The target is an isochorismatase from Actinomycetes, possibly a single domain of it: MTTSTSDQTIVSRQTALMLMDFQPAILSRIPHRDALMESVRVALGWAREHGVKVVFVRVAFAPEDYDAIPHHHKAFGPAKQGRLFADGDPALEVDPALAVRDGDIVVRKTRYGAFSTTDLHALFGDESIDTLVVGGISTAGVVLSTVREASDQDYRIFVLADATDDPDPEVHRVLIAKVLPRQADVITTADLNALVRNVRPASAVVDG

The starting binder is a nanobody, numbered sequentially along its chain: EVQLVESGGGLVQAGGSLRLSCVASGITEDLPIMAWYRQPPGNERDWVATIIGDKIKYADSVKGRFTVSRDNAKNTLYLQMNSLEPEDTATYYCWDWFLAIWGQGTLVTVSS

The predicted pose of the binder on its target:
Amino acid sequence: MTTSTSDQTIVSRQTALMLMDFQPAILSRIPHRDALMESVRVALGWAREHGVKVVFVRVAFAPEDYDAIPHHHKAFGPAKQGRLFADGDPALEVDPALAVRDGDIVVRKTRYGAFSTTDLHALFGDESIDTLVVGGISTAGVVLSTVREASDQDYRIFVLADATDDPDPEVHRVLIAKVLPRQADVITTADLNALVRNVRPASAVVDG
Amino acid sequence: EVQLVESGGGLVQAGGSLRLSCVASGITEDLPIMAWYRQPPGNERDWVATIIGDKIKYADSVKGRFTVSRDNAKNTLYLQMNSLEPEDTATYYCWDWFLAIWGQGTLVTVSS
């Protein structure tokens, strides 16, 4: 799955961990959610320890968001008609187990990708973020769209295969193995510590 | 290949009942968000009912007459339709939000 990470280091303060659509309504019948959520907790702990910006993305619709969906929209047209994912339901918040903190970014989106219907790209510019570590549900939904758009926006991208899931295991496997590696380094949470370990302040040596 | 397959449609007299089935094949996992829609002849597809986890919502036009249920062991979503009226004539589709797929539809004709 993953390539070697021996030459892959990041600048923690220019890095965001993006955890996408981990909402109780979406998680409610996802098989193996305990293992998925354990991986997410590992990634969160890593981000907290190393000063990596934590970003949560959630899908939910305010009343006016439904009006913006054209009737012909194959994927979201049905959500309009059924008023699915109406904001205000606690099941559409970030799952409480993830313990959102002050200082975390939380964005609400109304399509697949994390950027196209949010101000997240502008927020990342303000924070000087150029590197993304991503996980989410589903692999074919929010993850695929976000990774492709992030690549078009020139981000350095890591995908956490063990913090990403899809109800179709074949779709997940193919995307993780054959598609996402074209835009991103596909790794697991076990690889995260290796990303941060080799930055030595050269100025500290000079001062000595 | 993941597919949704509807069945159980047919011709029924007004006041009658039918039970529709939607079988999800090619997957062994539960689907958390599914819905029933219907398309009357010559008209746009209308929402009928949604199941999200354990919560079920119905369109006003079918409340009290239609019931959604689910058999997770069979990956099957059901629509029990009672007290059918001619305006219930439509092709009925199941839909999964997560996979963004539709079934092929099953025709229900309610004669007056």

All structures and binding effects described here are computed predictions, not experimental measurements.

The first design, Ile52Trp in the binder's CDR2, is predicted to be tolerated, so the starting nanobody remains the baseline. Isoleucine only grazes target Ala25 and Leu84, whereas tryptophan rests against Ala25, Phe85 and Leu92. Covering this hydrophobic patch with a bulky ring brings no net benefit.

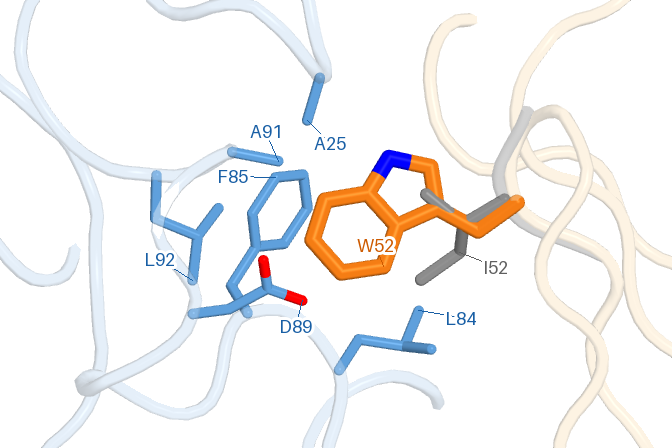
Ile52Trp, with the old side chain gray, the new one orange and target residues, including Ala25, Phe85 and Leu92, blue. Throughout, dashed lines are the polar contacts of just the one model drawn; the discussion ignores those that don't recur across predictions.

Trp95Leu in CDR3 is predicted to be damaging and is discarded. Tryptophan spans target Pro78 and Leu84, but leucine reaches only Pro78. A new hydrogen bond from binder Trp97 to the target Ala75 backbone apparently cannot replace the lost nonpolar contact.

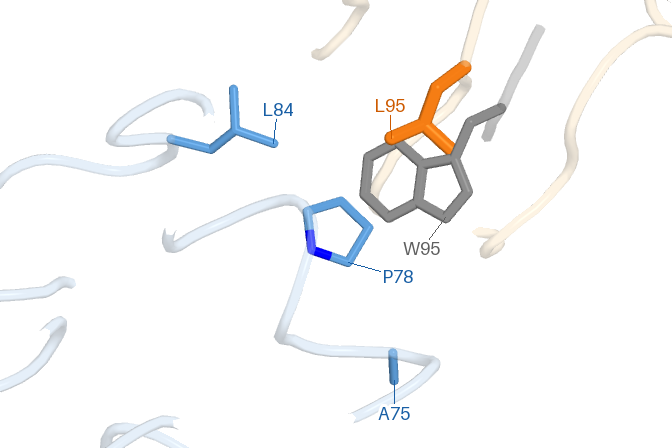
Trp95Leu beside target Ala75, Pro78 and Leu84.

Ile52Lys is expected to reduce affinity and is not kept. Lysine exchanges isoleucine's faint nonpolar contacts for a salt bridge with target Asp89. Stripping water from a charge beside the hydrophobic patch may cost more than the pairing returns.

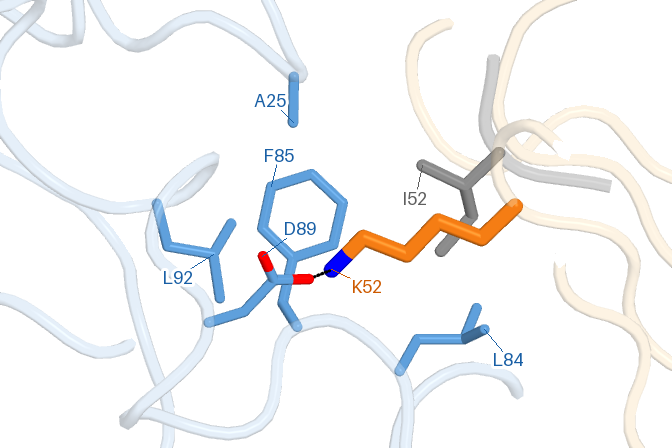
Ile52Lys near target Ala25, Leu84 and Asp89.

Phe98His in CDR3 is predicted to be harmless, leaving the baseline in place. Phenylalanine touches target Ile26, Ile137, Ser138 and Pro167, while the smaller, more polar histidine retains only Pro167. This suggests that the other contacts contribute little.

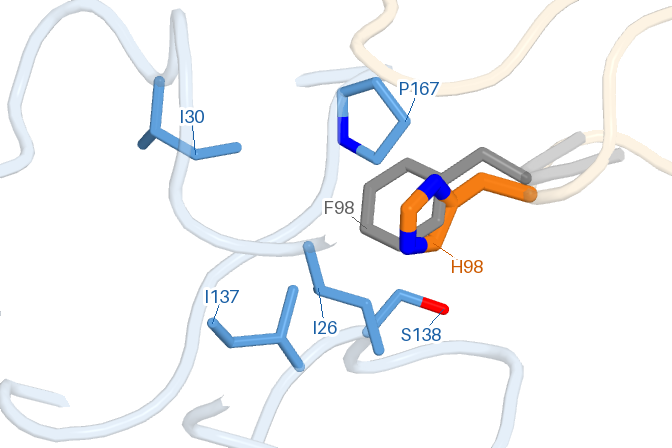
Phe98His with target Ile26, Ile137, Ser138 and Pro167.

Ile33Gly+Leu99Ile is predicted to destabilize the complex and is dropped. Glycine removes the CDR1 side chain that meets target Phe85, while binder Ile99 firms up a marginal contact with target Pro167. Uncovering Phe85 is a plausible cause, although neither change is tested alone.

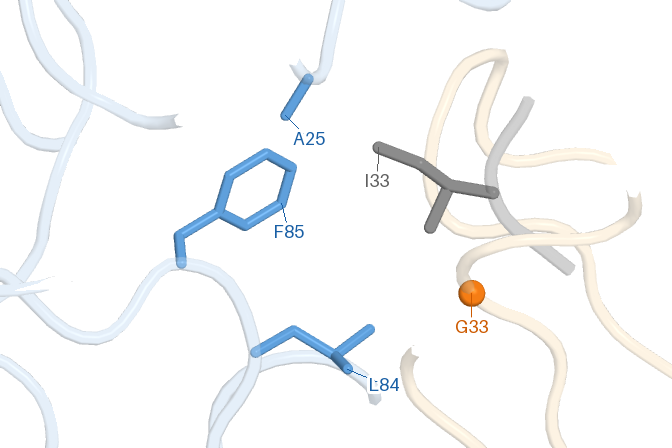
Ile33Gly near target Ala25, Leu84 and Phe85.

Ile52Met is predicted to boost binding and becomes the baseline. Methionine settles against target Ala25, Phe85 and Leu92, a patch isoleucine hardly reaches. Binder Ile33 also gains target Leu84, and binder Glu29 and Leu31 gain target Pro167. Since tryptophan reaches the same patch without benefit, methionine's flexible, uncharged chain probably fits it more comfortably.

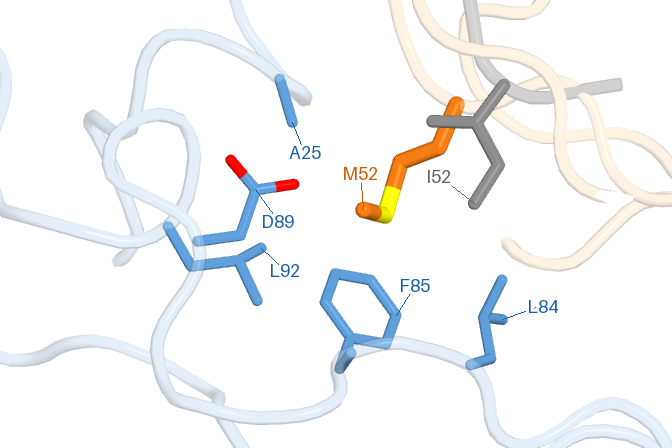
Ile52Met among target Ala25, Phe85 and Leu92.

Against this baseline, Ile33Leu+Met52Trp is predicted to be harmful and is set aside. Leucine preserves the contacts with target Leu84 and Phe85, and tryptophan adds target Asp89 to methionine's partners, but binder Leu31 loses target Pro167. The rigid ring may again fit less well, though leucine could share responsibility.

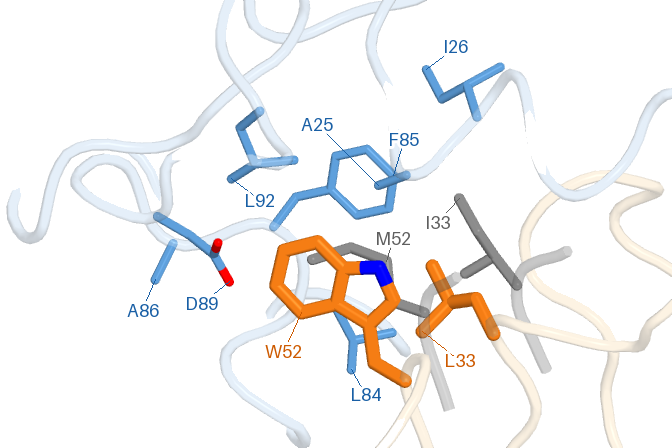
Ile33Leu+Met52Trp with target Leu84, Phe85, Asp89 and Leu92.

Pro32Ala+Asp54Glu is expected to leave affinity about the same, and the baseline stands. Binder position 32 switches from target Ile26 to Arg29, while position 54 gives up its salt bridge to that arginine. Gains and losses may cancel.

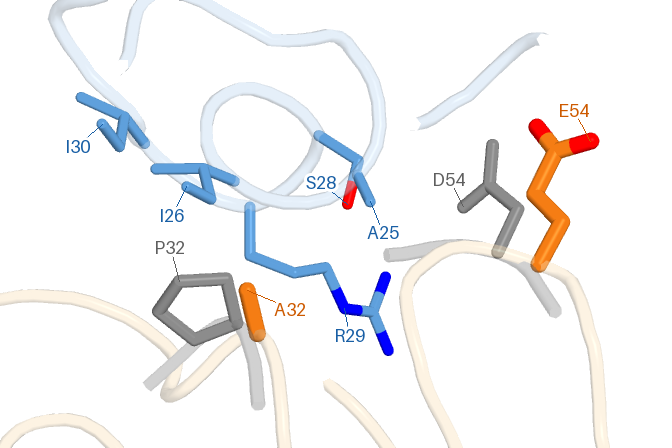
Pro32Ala+Asp54Glu near target Ile26 and Arg29.

Asp54Glu alone is predicted to be tolerated but is not adopted. The longer glutamate keeps the charge yet merely brushes target Arg29, suggesting that aspartate's salt bridge there is dispensable.

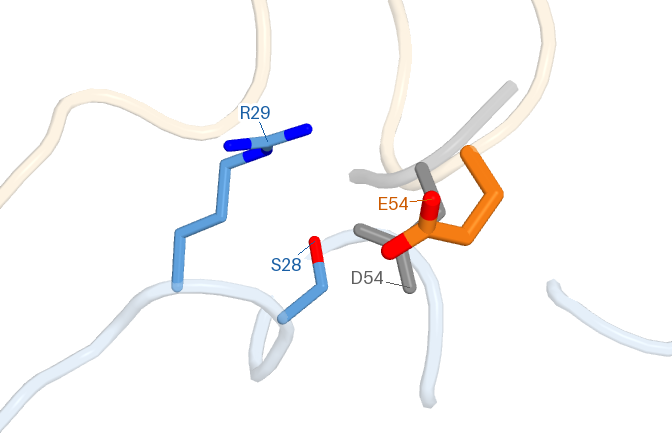
Asp54Glu beside target Ser28 and Arg29.

Gly53Trp+Lys57Thr in CDR2 is predicted to diminish binding and is discarded. Tryptophan replaces glycine's glancing contacts with firmer ones to target Ala25 and Ala91, and threonine loses lysine's light touch on target Ala86. Binder Glu29 and Leu31 both leave target Pro167, so rearrangement elsewhere may outweigh the added contact.

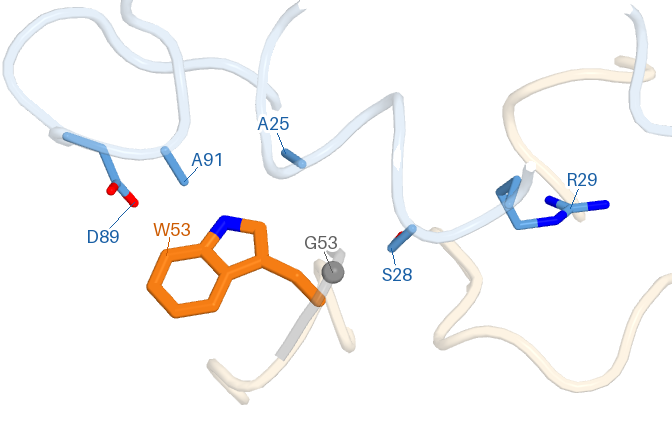
Gly53Trp near target Ala25, Ser28 and Ala91.

For Glu29Gly+Gly53Leu, little effect on binding is predicted, and neither change is kept. Glycine gives up target Pro31 and Pro167 as firm partners but removes a negative charge near target Asp165. Leucine meets target Ala25, while binder Met52 loses target Ala25 and Phe85, in what looks like an even trade.

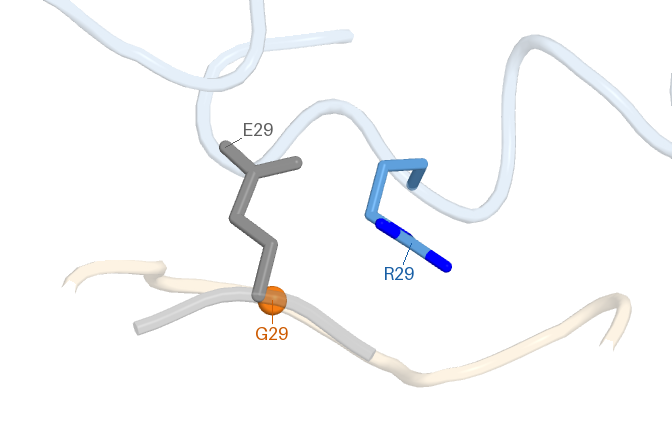
Glu29Gly near target Arg29, with the old binder laid onto the new pose.

Glu29His+Gly53Trp is predicted to be harmless and does not displace the baseline. Histidine replaces the charge repulsion with hydrogen bonds to target Asp165 and the Asp166 backbone, and tryptophan covers target Ala25, Ser28 and Ala91. Binder Met52, however, loses target Ala25 and Leu92, perhaps offsetting these gains.

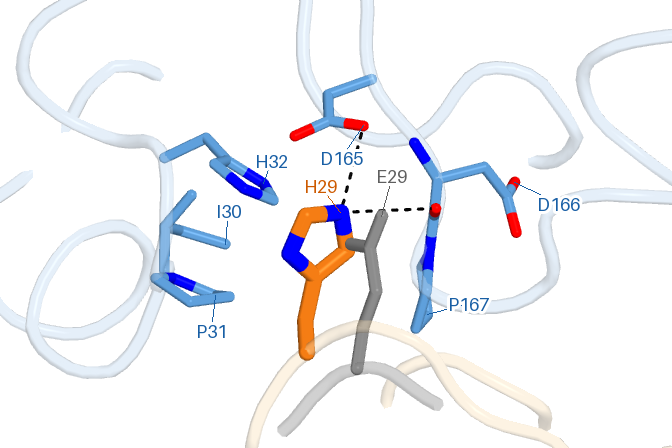
Glu29His with target Pro31, Asp165, Asp166 and Pro167.

Ala100Arg in CDR3 is predicted to be tolerated and is not carried forward. Alanine touches only target Ala75, whereas arginine also hydrogen-bonds to that residue's backbone and reaches target Phe76 and Tyr112. The cost of immobilizing a long, charged chain may absorb the benefit.

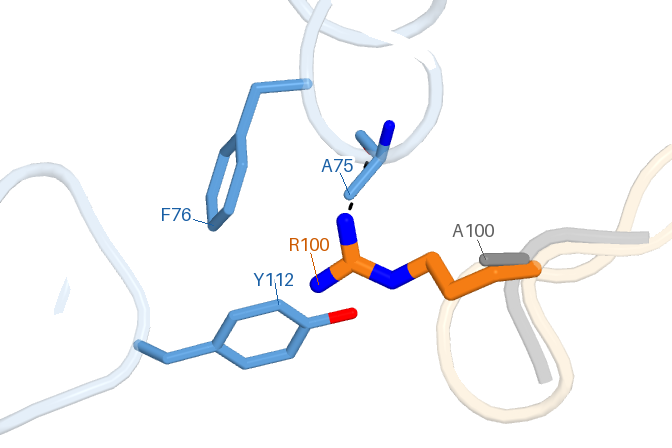
Ala100Arg beside target Ala75, Phe76 and Tyr112.

Gly53Arg+Trp97Tyr is expected to reduce affinity, so neither change is adopted. Arginine lies against target Pro24, Ala25 and Ser28, a stretch glycine only skims, and tyrosine in CDR3 keeps tryptophan's contact with target Phe85 while adding Phe76 and Leu84. Elsewhere, binder Leu31 loses target Pro167 and binder Thr50 loses target Leu84. With gains at both changed positions, the contacts do not clearly explain the decline.

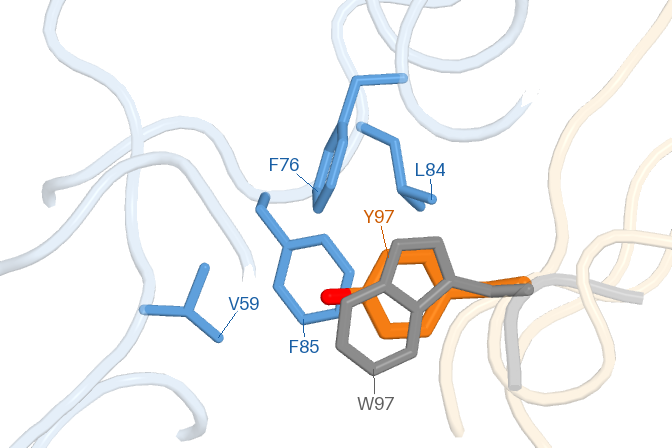
Trp97Tyr with target Val59, Phe76, Leu84 and Phe85.

With Leu99Phe, predicted affinity holds steady, as does the baseline. Leucine skims target Asp168, while the larger ring lies against both Pro167 and Asp168. Binder Leu31 loses target Pro167, so one nonpolar contact may simply substitute for another.

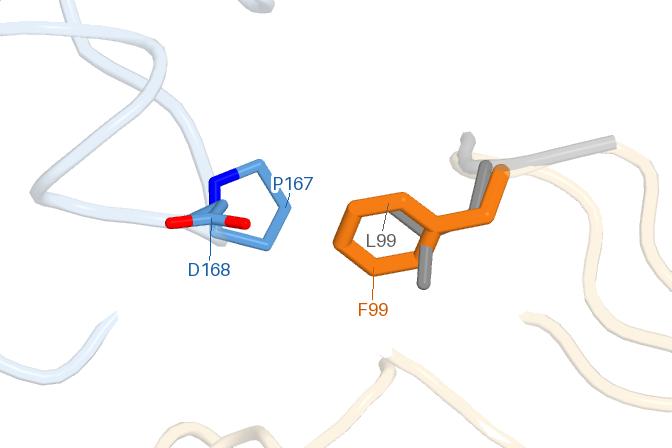
Leu99Phe beside target Pro167 and Asp168.

Pro32Ser in CDR1 is expected to enhance affinity and joins Met52 in the baseline. Proline leans on target Ile26, whereas serine makes a backbone hydrogen bond to target Arg29. Binder Ile33 takes over target Ile26, binder Met52 gains target Leu84, and binder Glu29 moves clear of target Asp165. Removing proline's ring plausibly lets the loop settle better, despite lost contacts with target Pro167.

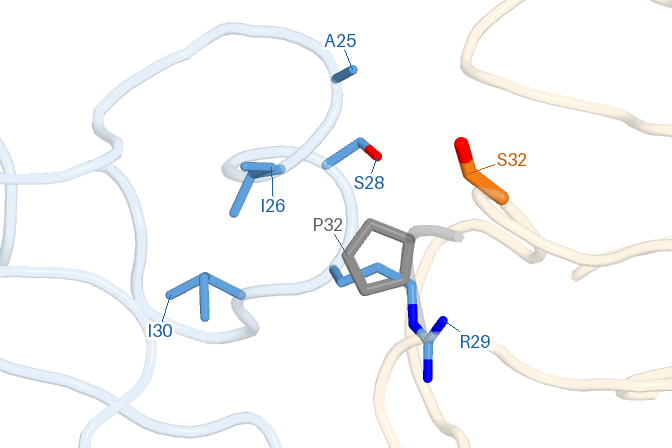
Pro32Ser near target Ile26, Ser28 and Arg29.

Gly53Tyr+Ala100Ile is predicted to be advantageous, and both changes enter the baseline. Where glycine has no lasting contact, tyrosine lies across target Pro24, Ala25, Ser28 and Ala91. Isoleucine turns a faint touch on target Lys74 into contact with Lys74 and Ala75. Binder Ser32 now hydrogen-bonds to target Ser28 instead of Arg29, and binder Thr50 bonds to the target Gly82 backbone. Both larger side chains appear to fill unused space against the target, but their contributions cannot be separated.

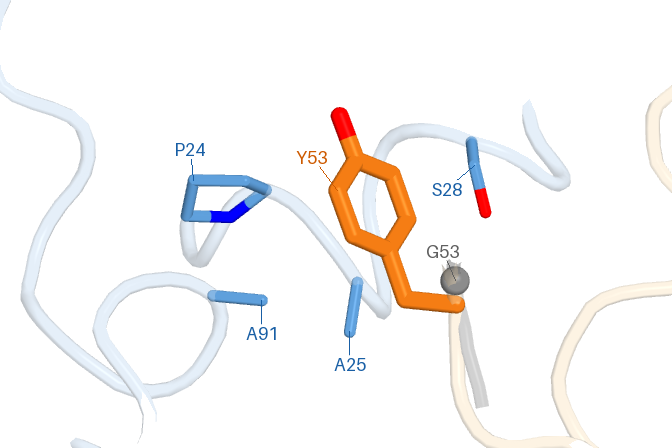
Gly53Tyr with target Pro24, Ala25, Ser28 and Ala91.

Ser32Tyr+Phe98Leu is predicted to destabilize the complex and is not retained. Tyrosine still touches target Ser28 but lacks serine's hydrogen bond, and leucine keeps target Arg29 and Pro167 while losing Ile26. Binder Ile33 and Met52 also part from target Leu84, suggesting a wider loosening that either change could cause.

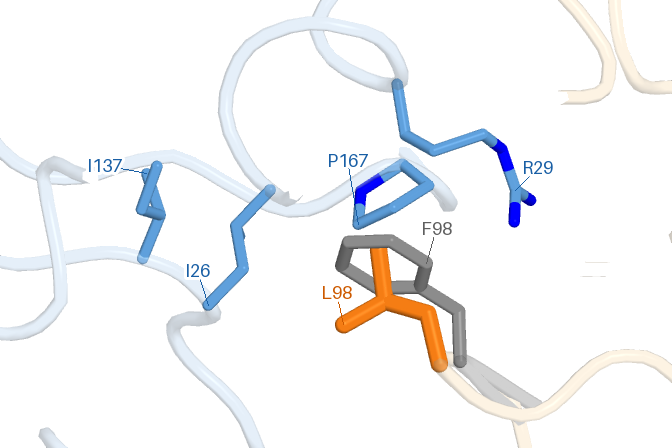
Phe98Leu near target Ile26, Arg29 and Pro167.

The best design overall carries Pro32Ser+Ile52Met+Gly53Tyr+Ala100Ile and is predicted to bind far better than the starting nanobody: EVQLVESGGGLVQAGGSLRLSCVASGITEDLSIMAWYRQPPGNERDWVATIMYDKIKYADSVKGRFTVSRDNAKNTLYLQMNSLEPEDTATYYCWDWFLIIWGQGTLVTVSS

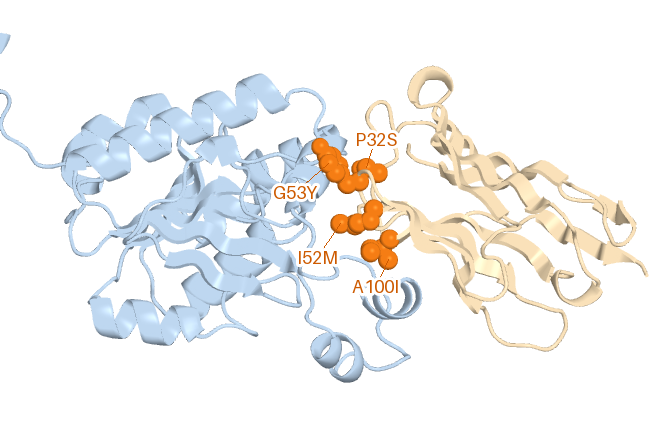
The final complex, with the target pale blue, the binder pale orange and the changed side chains as orange spheres.

For this target, the predictions favor well-fitted nonpolar coverage of its Pro78, Leu84, Phe85 and Leu92. Binder Ile33, Met52, Trp95 and Trp97 supply it, with framework Tyr37, Trp47 and Trp102 lining the target stretch from Pro78 to Gly82. In the binder, the preferred side chains are a large aromatic at 95, a flexible hydrophobe at 52 and a small, polar serine at 32, along with tyrosine at 53 and isoleucine at 100 as a pair.

The predictions argue against leucine at binder position 95 or lysine at 52 and, less certainly because other changes accompany them, against glycine at 33 or tyrosine at 32. Extra salt bridges, hydrogen bonds or bulk are not enough by themselves, and appear most useful when the binder's hold on the hydrophobic patch is preserved.